Target, a peptidase C39 domain-containing protein from a BD1-7 clade bacterium: MKFNENIAGVLSPTLKEMVLARGGLKSYITRAESLGVTHCDFSAIRKADYIEVRFVACGVAVPGHYCLVLGPQGRVVSKETVFPSA

Starting nanobody: QVQLQESGGGSVQPGGSLTLSCAASGYPVSKLNTGWFRQAPGKENEGVAAILARGGRKTYADSVKGRFTISRDNAKDTVYLRMNSLKPEDTAIYYCASNIDDEDYEDDDFYWGQGTQVTVSS

Here is the predicted structure of the unmutated complex.
């Protein structure tokens, strides 16, 4: 899987690696690859008191997403996985 | 559930060394992605170093490269951060955090320790 990254200035290299290694994200990516997806958008946006991290499969009819919201202390506030489908 | 306990913090003079330990329980450390993070007063949480479960790949912040070394002992379920050439700027509460590196695992959260204080001052 190749990532189109838009995360500069929001995710540190350490936090990026921990996010990329999450089991739930690997499940989303595996489903996308089974559908022939080769690229995924990887974005992070700083809001007032949290960071939104989002992954979206490219080139599939229903891309779904993997979304992770991190609070001020680095804890997961919420997580959402919507698997892609053809 | 994964539980993490940090130890090894303390006070040292500039140029000194400390080794931090992160003892994991509730899941094998060999299957955890584990990172060290630090929080100084008035600053954002900073990622310091991480070691991945698969392949053991290590990542460091630019501010600590060449001075800090992360390592893992799977037999002791412990991750270490060896800190050399310590500077006053390294003063912070250090936390370890882990996530489970298993695609089929339902628990997809970050687990955090309580933190250990490192103080570098003359």
């Amino acid at each position: 899987m190749k990532f189109n990254e838009n995360i500069a200035g929001v995710l540190s290299p350490t936090l990026k690696e921990m996010v990329l290694a999450r089991g739930g994200l690997k499940s989303y990516i595996t489903r996308a690859e089974s559908l022939g997806v080769t690229h995924c958008d990887f974005s992070a946006i700083r809001k007032a008191d949290y960071i939104e991290v989002r992954f979206v499969a490219c080139g599939v009819a229903v891309p779904g997403h993997y979304c992770l919201v991190l609070g001020p202390q680095g804890r997961v506030v919420s997580k959402e996985t919507v698997f892609p489908s053809a | 559930q994964v539980q993490l306990q940090e130890s090894g913090g303390g006070s040292v003079q500039p140029g000194g060394s400390l080794t931090l330990s992160c003892a994991a329980s509730g899941y094998p450390v060999s299957k955890l992605n584990t990172g060290w993070f630090r929080q100084a007063p008035g600053k954002e949480n900073e990622g310091v170093a991480a070691i991945l479960a698969r392949g053991g790949r290590k990542t460091y912040a630019d501010s600590v490269k060449g001075r800090f070394t992360i390592s893992r002992d799977n037999a002791k379920d412990t991750v270490y951060l060896r800190m050399n050439s310590l500077k006053p700027e390294d003063t912070a509460i250090y936390y370890c955090a882990s996530n489970i590196d298993d695609e089929d695992y339902e628990d997809d959260d970050f687990y955090w320790g309580q933190g250990t204080q490192v103080t570098v001052s003359s």

The site centered on a helical stretch of the target, where T14, L15, M18 and A21 offered a largely nonpolar surface flanked by E17, R22 and K26. Neighboring strands contributed Y66, R75, V76 and K79. The starting nanobody met this surface with all three CDRs and with framework residues, including F37 and W112. Residues are numbered sequentially along each chain, not by an antibody scheme. All structures and changes in binding were computed, and none was measured. Each mutant was built on and compared with the template, the best design up to that point.

The first mutant carried D108E in CDR3. D108 had formed a salt bridge with target R22 and hydrogen bonds to R22, G24 and Y66. The swap was predicted to be tolerated. Glutamate lost the salt bridge but kept bonds to R22 and Y66 and reached target K79 and T81, probably an even trade. The template was retained.

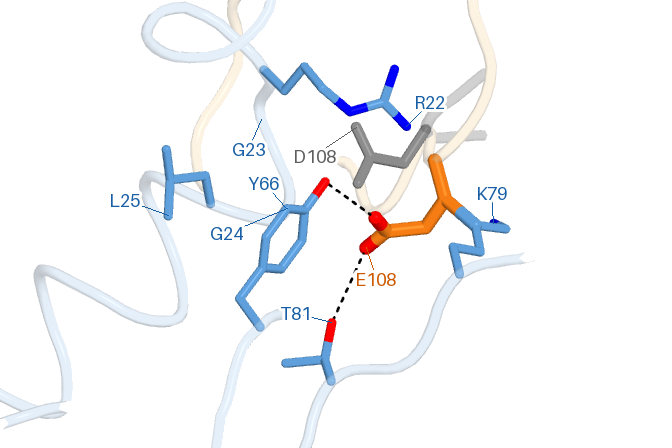
D108E beside target R22, G24, Y66, K79 and T81, with the old side chain gray, the new one orange and the target's residues blue. In every panel, a dashed line is a polar contact in that particular model; only those that persist from model to model count as bonds in the text.

T34I altered a CDR1 residue that only grazed target M18. The mutant ranked level with the template and was not kept. Its placement on the target was uncertain, so the result said little about isoleucine here.

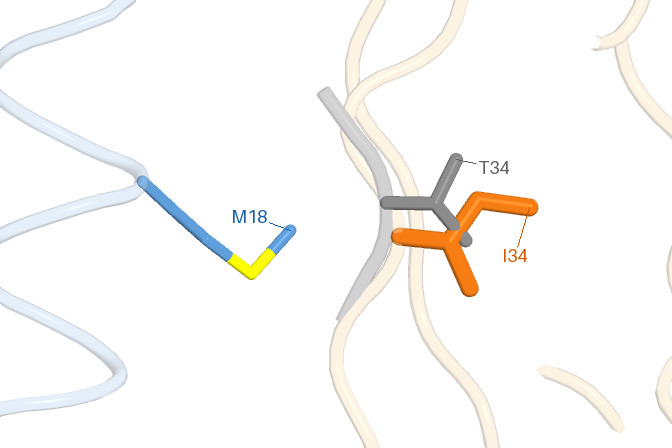
T34I near target M18.

D102G removed a CDR3 side chain in marginal contact with target G23. By the model, binding was about as likely as before. Glycine lightly touched G23 and K26, while binder A49 gained a hydrogen bond to target T14 and binder N33 and E103 lost contacts. These shifts may have offset one another, and D102 stayed.

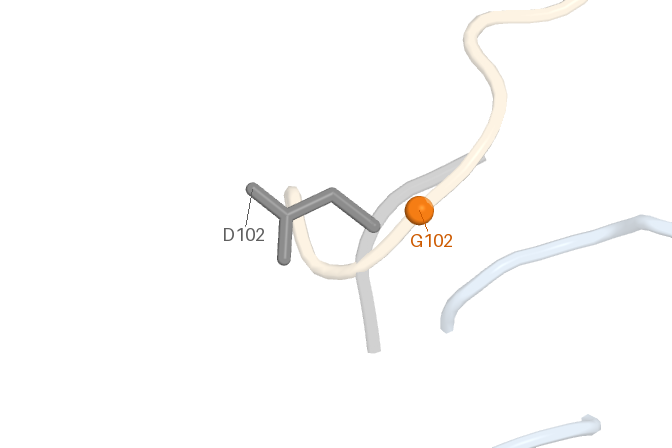
D102G, with no target residue close enough to be drawn.

A50E enlarged a CDR2 residue that brushed target T14 and M18. The ranking was essentially unchanged. Glutamate packed against T14, E17 and M18, suggesting room for a longer side chain but no net reward for this one. Alanine was retained.

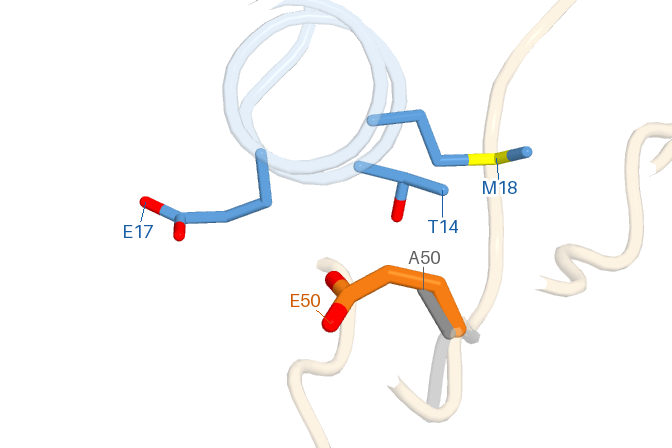
A50E beside target T14, E17 and M18.

A50K placed a positive charge at the same lightly contacting position. This swap was predicted to be damaging, and no reliable binding geometry emerged. Charge pairing did not explain the result, since the nearby target E17 should have favored lysine over glutamate.

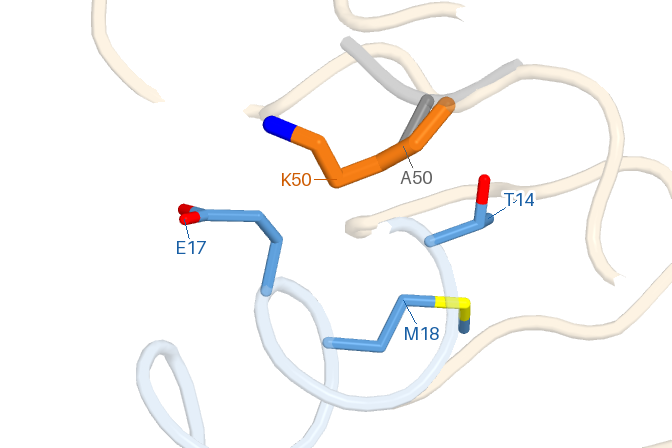
A50K beside target T14, E17 and M18.

N33I/R57K/D101T changed all three CDRs. N33 had packed on target A21 and hydrogen-bonded to its backbone, while R57 and D101 had formed salt bridges with target E17 and K26, respectively. The mutant ranked higher and became the template. I33 lay against E17, M18 and A21, K57 had no persistent contact, and T101 bonded to K26 through its own backbone. Binder D109 also gained a bond to the backbone of target V76. Better nonpolar coverage of the helix may have outweighed the two lost salt bridges, but no swap was tested alone.

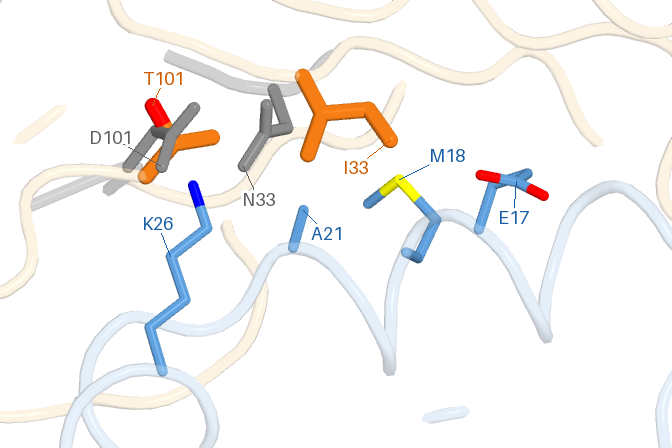
N33I and D101T with target E17, M18, A21 and K26.

In G35D/D109P/F110D, the replaced glycine had barely reached target T14 and M18, D109 had bonded to and packed on target V76, and F110 had rested on target M18, V19, R22 and V76. The mutant was far less likely to bind, by the model, and could not be placed with confidence. Two new charges beside nonpolar surface were a plausible cause, as was proline's lack of a backbone NH and its restricted geometry. Their effects could not be separated.

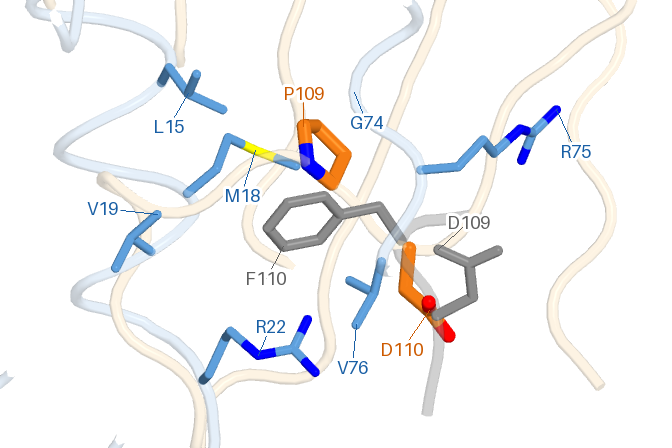
F110D and D109P, laid onto the earlier design's pose, with target L15, M18, V19, R22 and V76.

K58T changed a CDR2 residue with no lasting target contact. The swap was predicted to be neutral and was not carried forward. Threonine also stayed clear of the target, consistent with a position outside the interface.

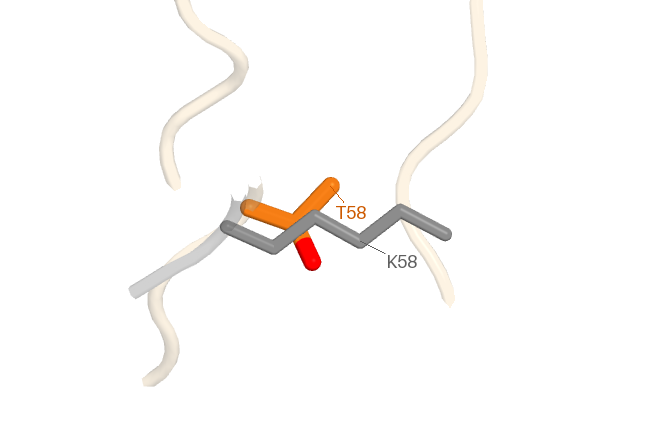
K58T, with no target residue within drawing range.

R54G removed a CDR2 arginine that had been near target K26 in the starting design but had no regular partner in the template. The mutant ranked about the same. Glycine made no steady contact, and new interactions elsewhere, from binder Q39 to target Q73 and binder D109 to target R75, brought no evident benefit. R54 appeared dispensable but remained in the template.

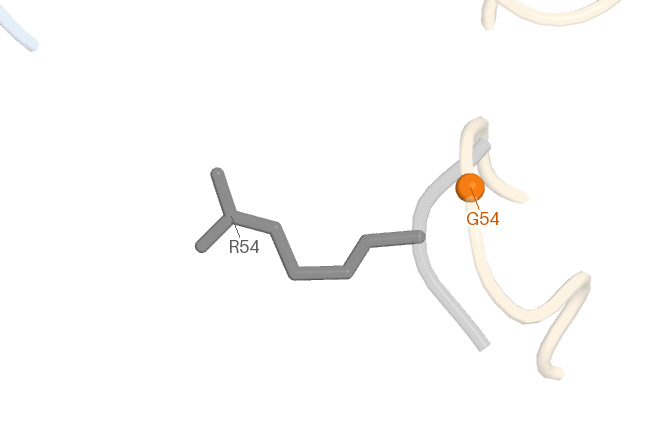
R54G, with no target residue near enough to show.

G35M/S98N/D109T enlarged two residues at the edge of contact with target M18 and replaced the aspartate that held target V76. The combination was predicted to be severely damaging and gave no dependable pose. Crowding around M18 or loss of the V76 contacts could have been responsible.

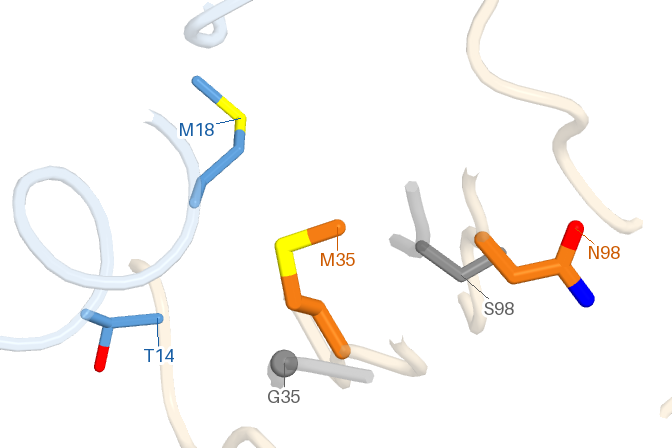
G35M and S98N near target T14 and M18.

I33Y replaced the isoleucine lying on target E17, M18 and A21. The mutant ranked far lower, and its orientation on the target was unresolved. Because both asparagine and isoleucine had been accommodated here, the aromatic ring was probably too bulky for the space against the helix.

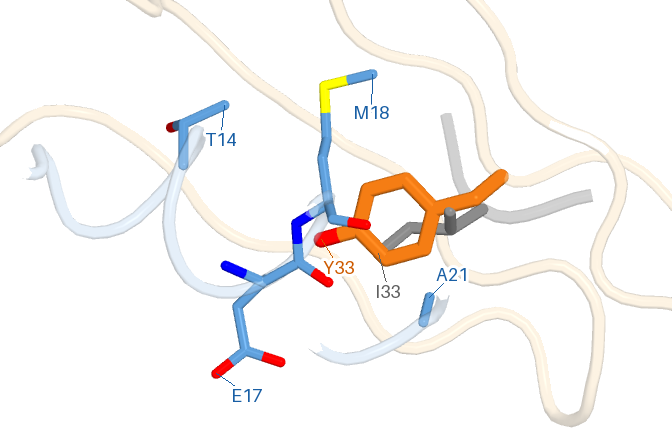
I33Y with target T14, E17, M18 and A21.

I33K/L52I/D109N changed that isoleucine again, along with L52, which packed on target E17, and D109, the partner of target V76. By the model, binding became much less likely, with no trustworthy pose. A long, charged lysine may have suited M18 and A21 poorly, although either accompanying swap could have contributed.

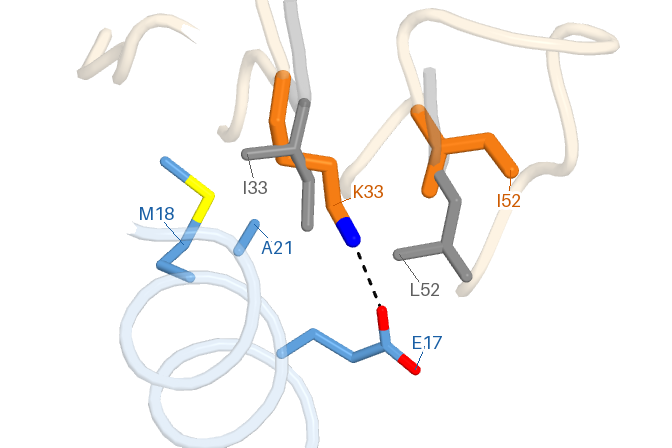
I33K and L52I with target E17, M18 and A21.

L52T put a smaller, polar residue in place of the CDR2 leucine resting on target E17. The swap was predicted to be advantageous and entered the template. Threonine scarcely touched E17, but binder K57 now formed a salt bridge with it. Binder T59 gained packing on target P13, while binder F110 lost contact with target V19. Removing the leucine may have opened the acidic side chain to a better-matched partner.

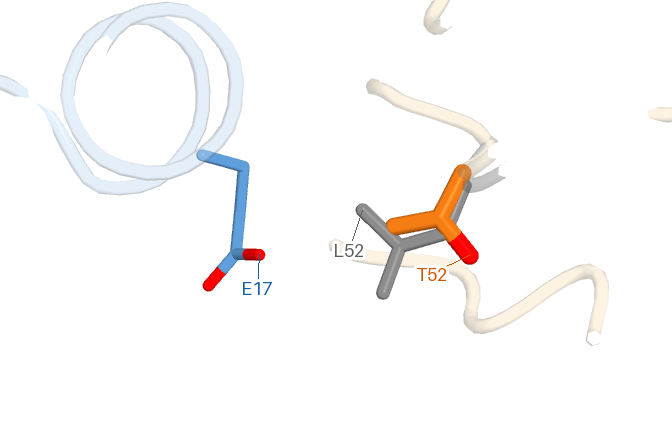
L52T beside target E17.

D107S shortened and neutralized a well-connected CDR3 residue. In this template, D107 formed a salt bridge with target R22, hydrogen-bonded to Y66 and the backbone of G23 and G24, and packed on K79. The mutant ranked far higher and became the template. S107 kept only a backbone hydrogen bond to R22, but binder N99 gained contacts with target A21 and R22. Binder E106 packed on R22 and, in the resulting model, also engaged G24, Y66 and K79. Removing one of several adjacent acids probably let the loop settle with E106 serving this basic patch.

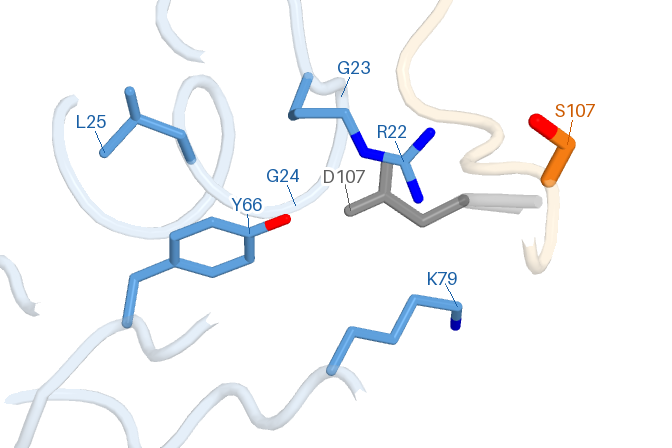
D107S with target R22, G23, G24, Y66 and K79.

F110T replaced the CDR3 ring that packed on target M18, R22 and V76. The mutant was predicted to be far less likely to bind. Threonine hydrogen-bonded to R22 but supplied none of that packing, and binder A50 and N99 lost contacts with target T14 and A21. New bonds elsewhere in CDR3 evidently could not compensate for uncovering the nonpolar surface.

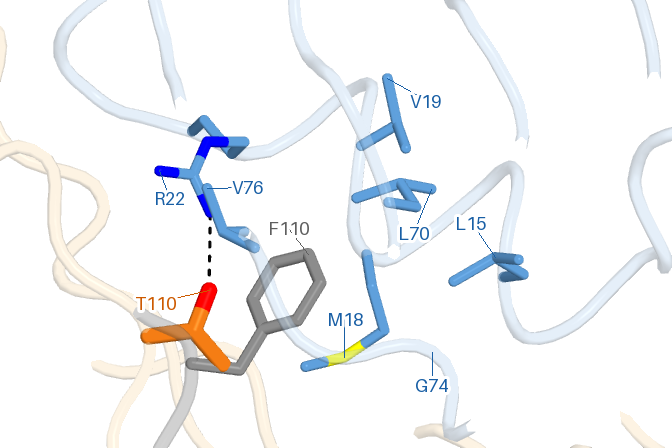
F110T with target L15, M18, V19, R22, L70 and V76.

Y105R/D108V/F110Y altered three CDR3 residues. Y105 had skimmed target G23, D108 had formed a salt bridge with target K79, and F110 had covered target M18, R22 and V76. The mutant ranked lower. R105 found no steady partner, and V108 exchanged the salt bridge for packing on target S78 and a backbone bond to R22. Y110 still packed on M18 and V76 and bonded to the M18 backbone, while binder I33, A50 and N99 each lost a contact. The missing salt bridge or the added hydroxyl may have been costly, but neither was isolated.

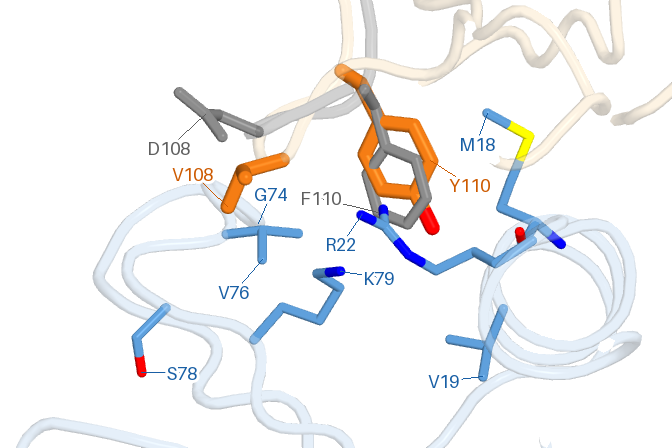
F110Y and D108V with target M18, R22, V76, S78 and K79.

The best design overall was N33I/L52T/R57K/D101T/D107S, which ranked far higher than the starting nanobody and had a confidently predicted interface: QVQLQESGGGSVQPGGSLTLSCAASGYPVSKLITGWFRQAPGKENEGVAAITARGGKKTYADSVKGRFTISRDNAKDTVYLRMNSLKPEDTAIYYCASNITDEDYESDDFYWGQGTQVTVSS

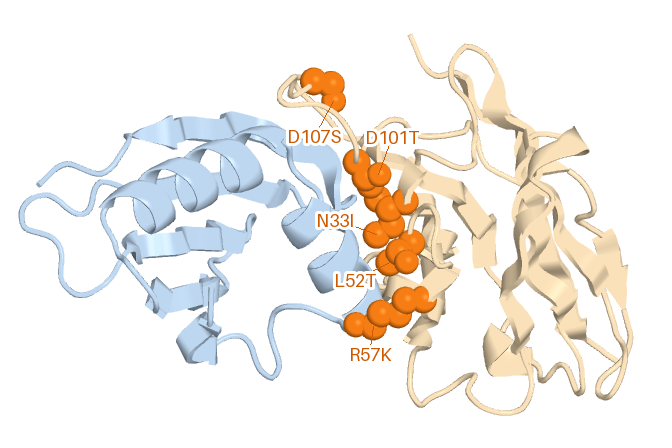
The final complex, with the target pale blue, the binder pale orange and side chains that differ from the start as orange spheres.

Overall, the predictions favored nonpolar coverage of target M18 and its neighbors, with phenylalanine at binder position 110 and a compact residue such as isoleucine at 33. Framework F37 and W112 added packing, although neither was varied. Around this center, the favored design paired binder K57 with target E17, beside a small threonine at 52. Binder E106, D108 and D109 met target R22, K79 and R75, with serine preferred to another acid at 107. Positions 54, 58 and 102 appeared to matter little. The predictions disfavored tyrosine at 33, lysine at 50 and a small polar residue at 110. Every mutant that altered G35 or D109 also ranked far lower, but always with other swaps present, so the case for preserving those two residues remained tentative.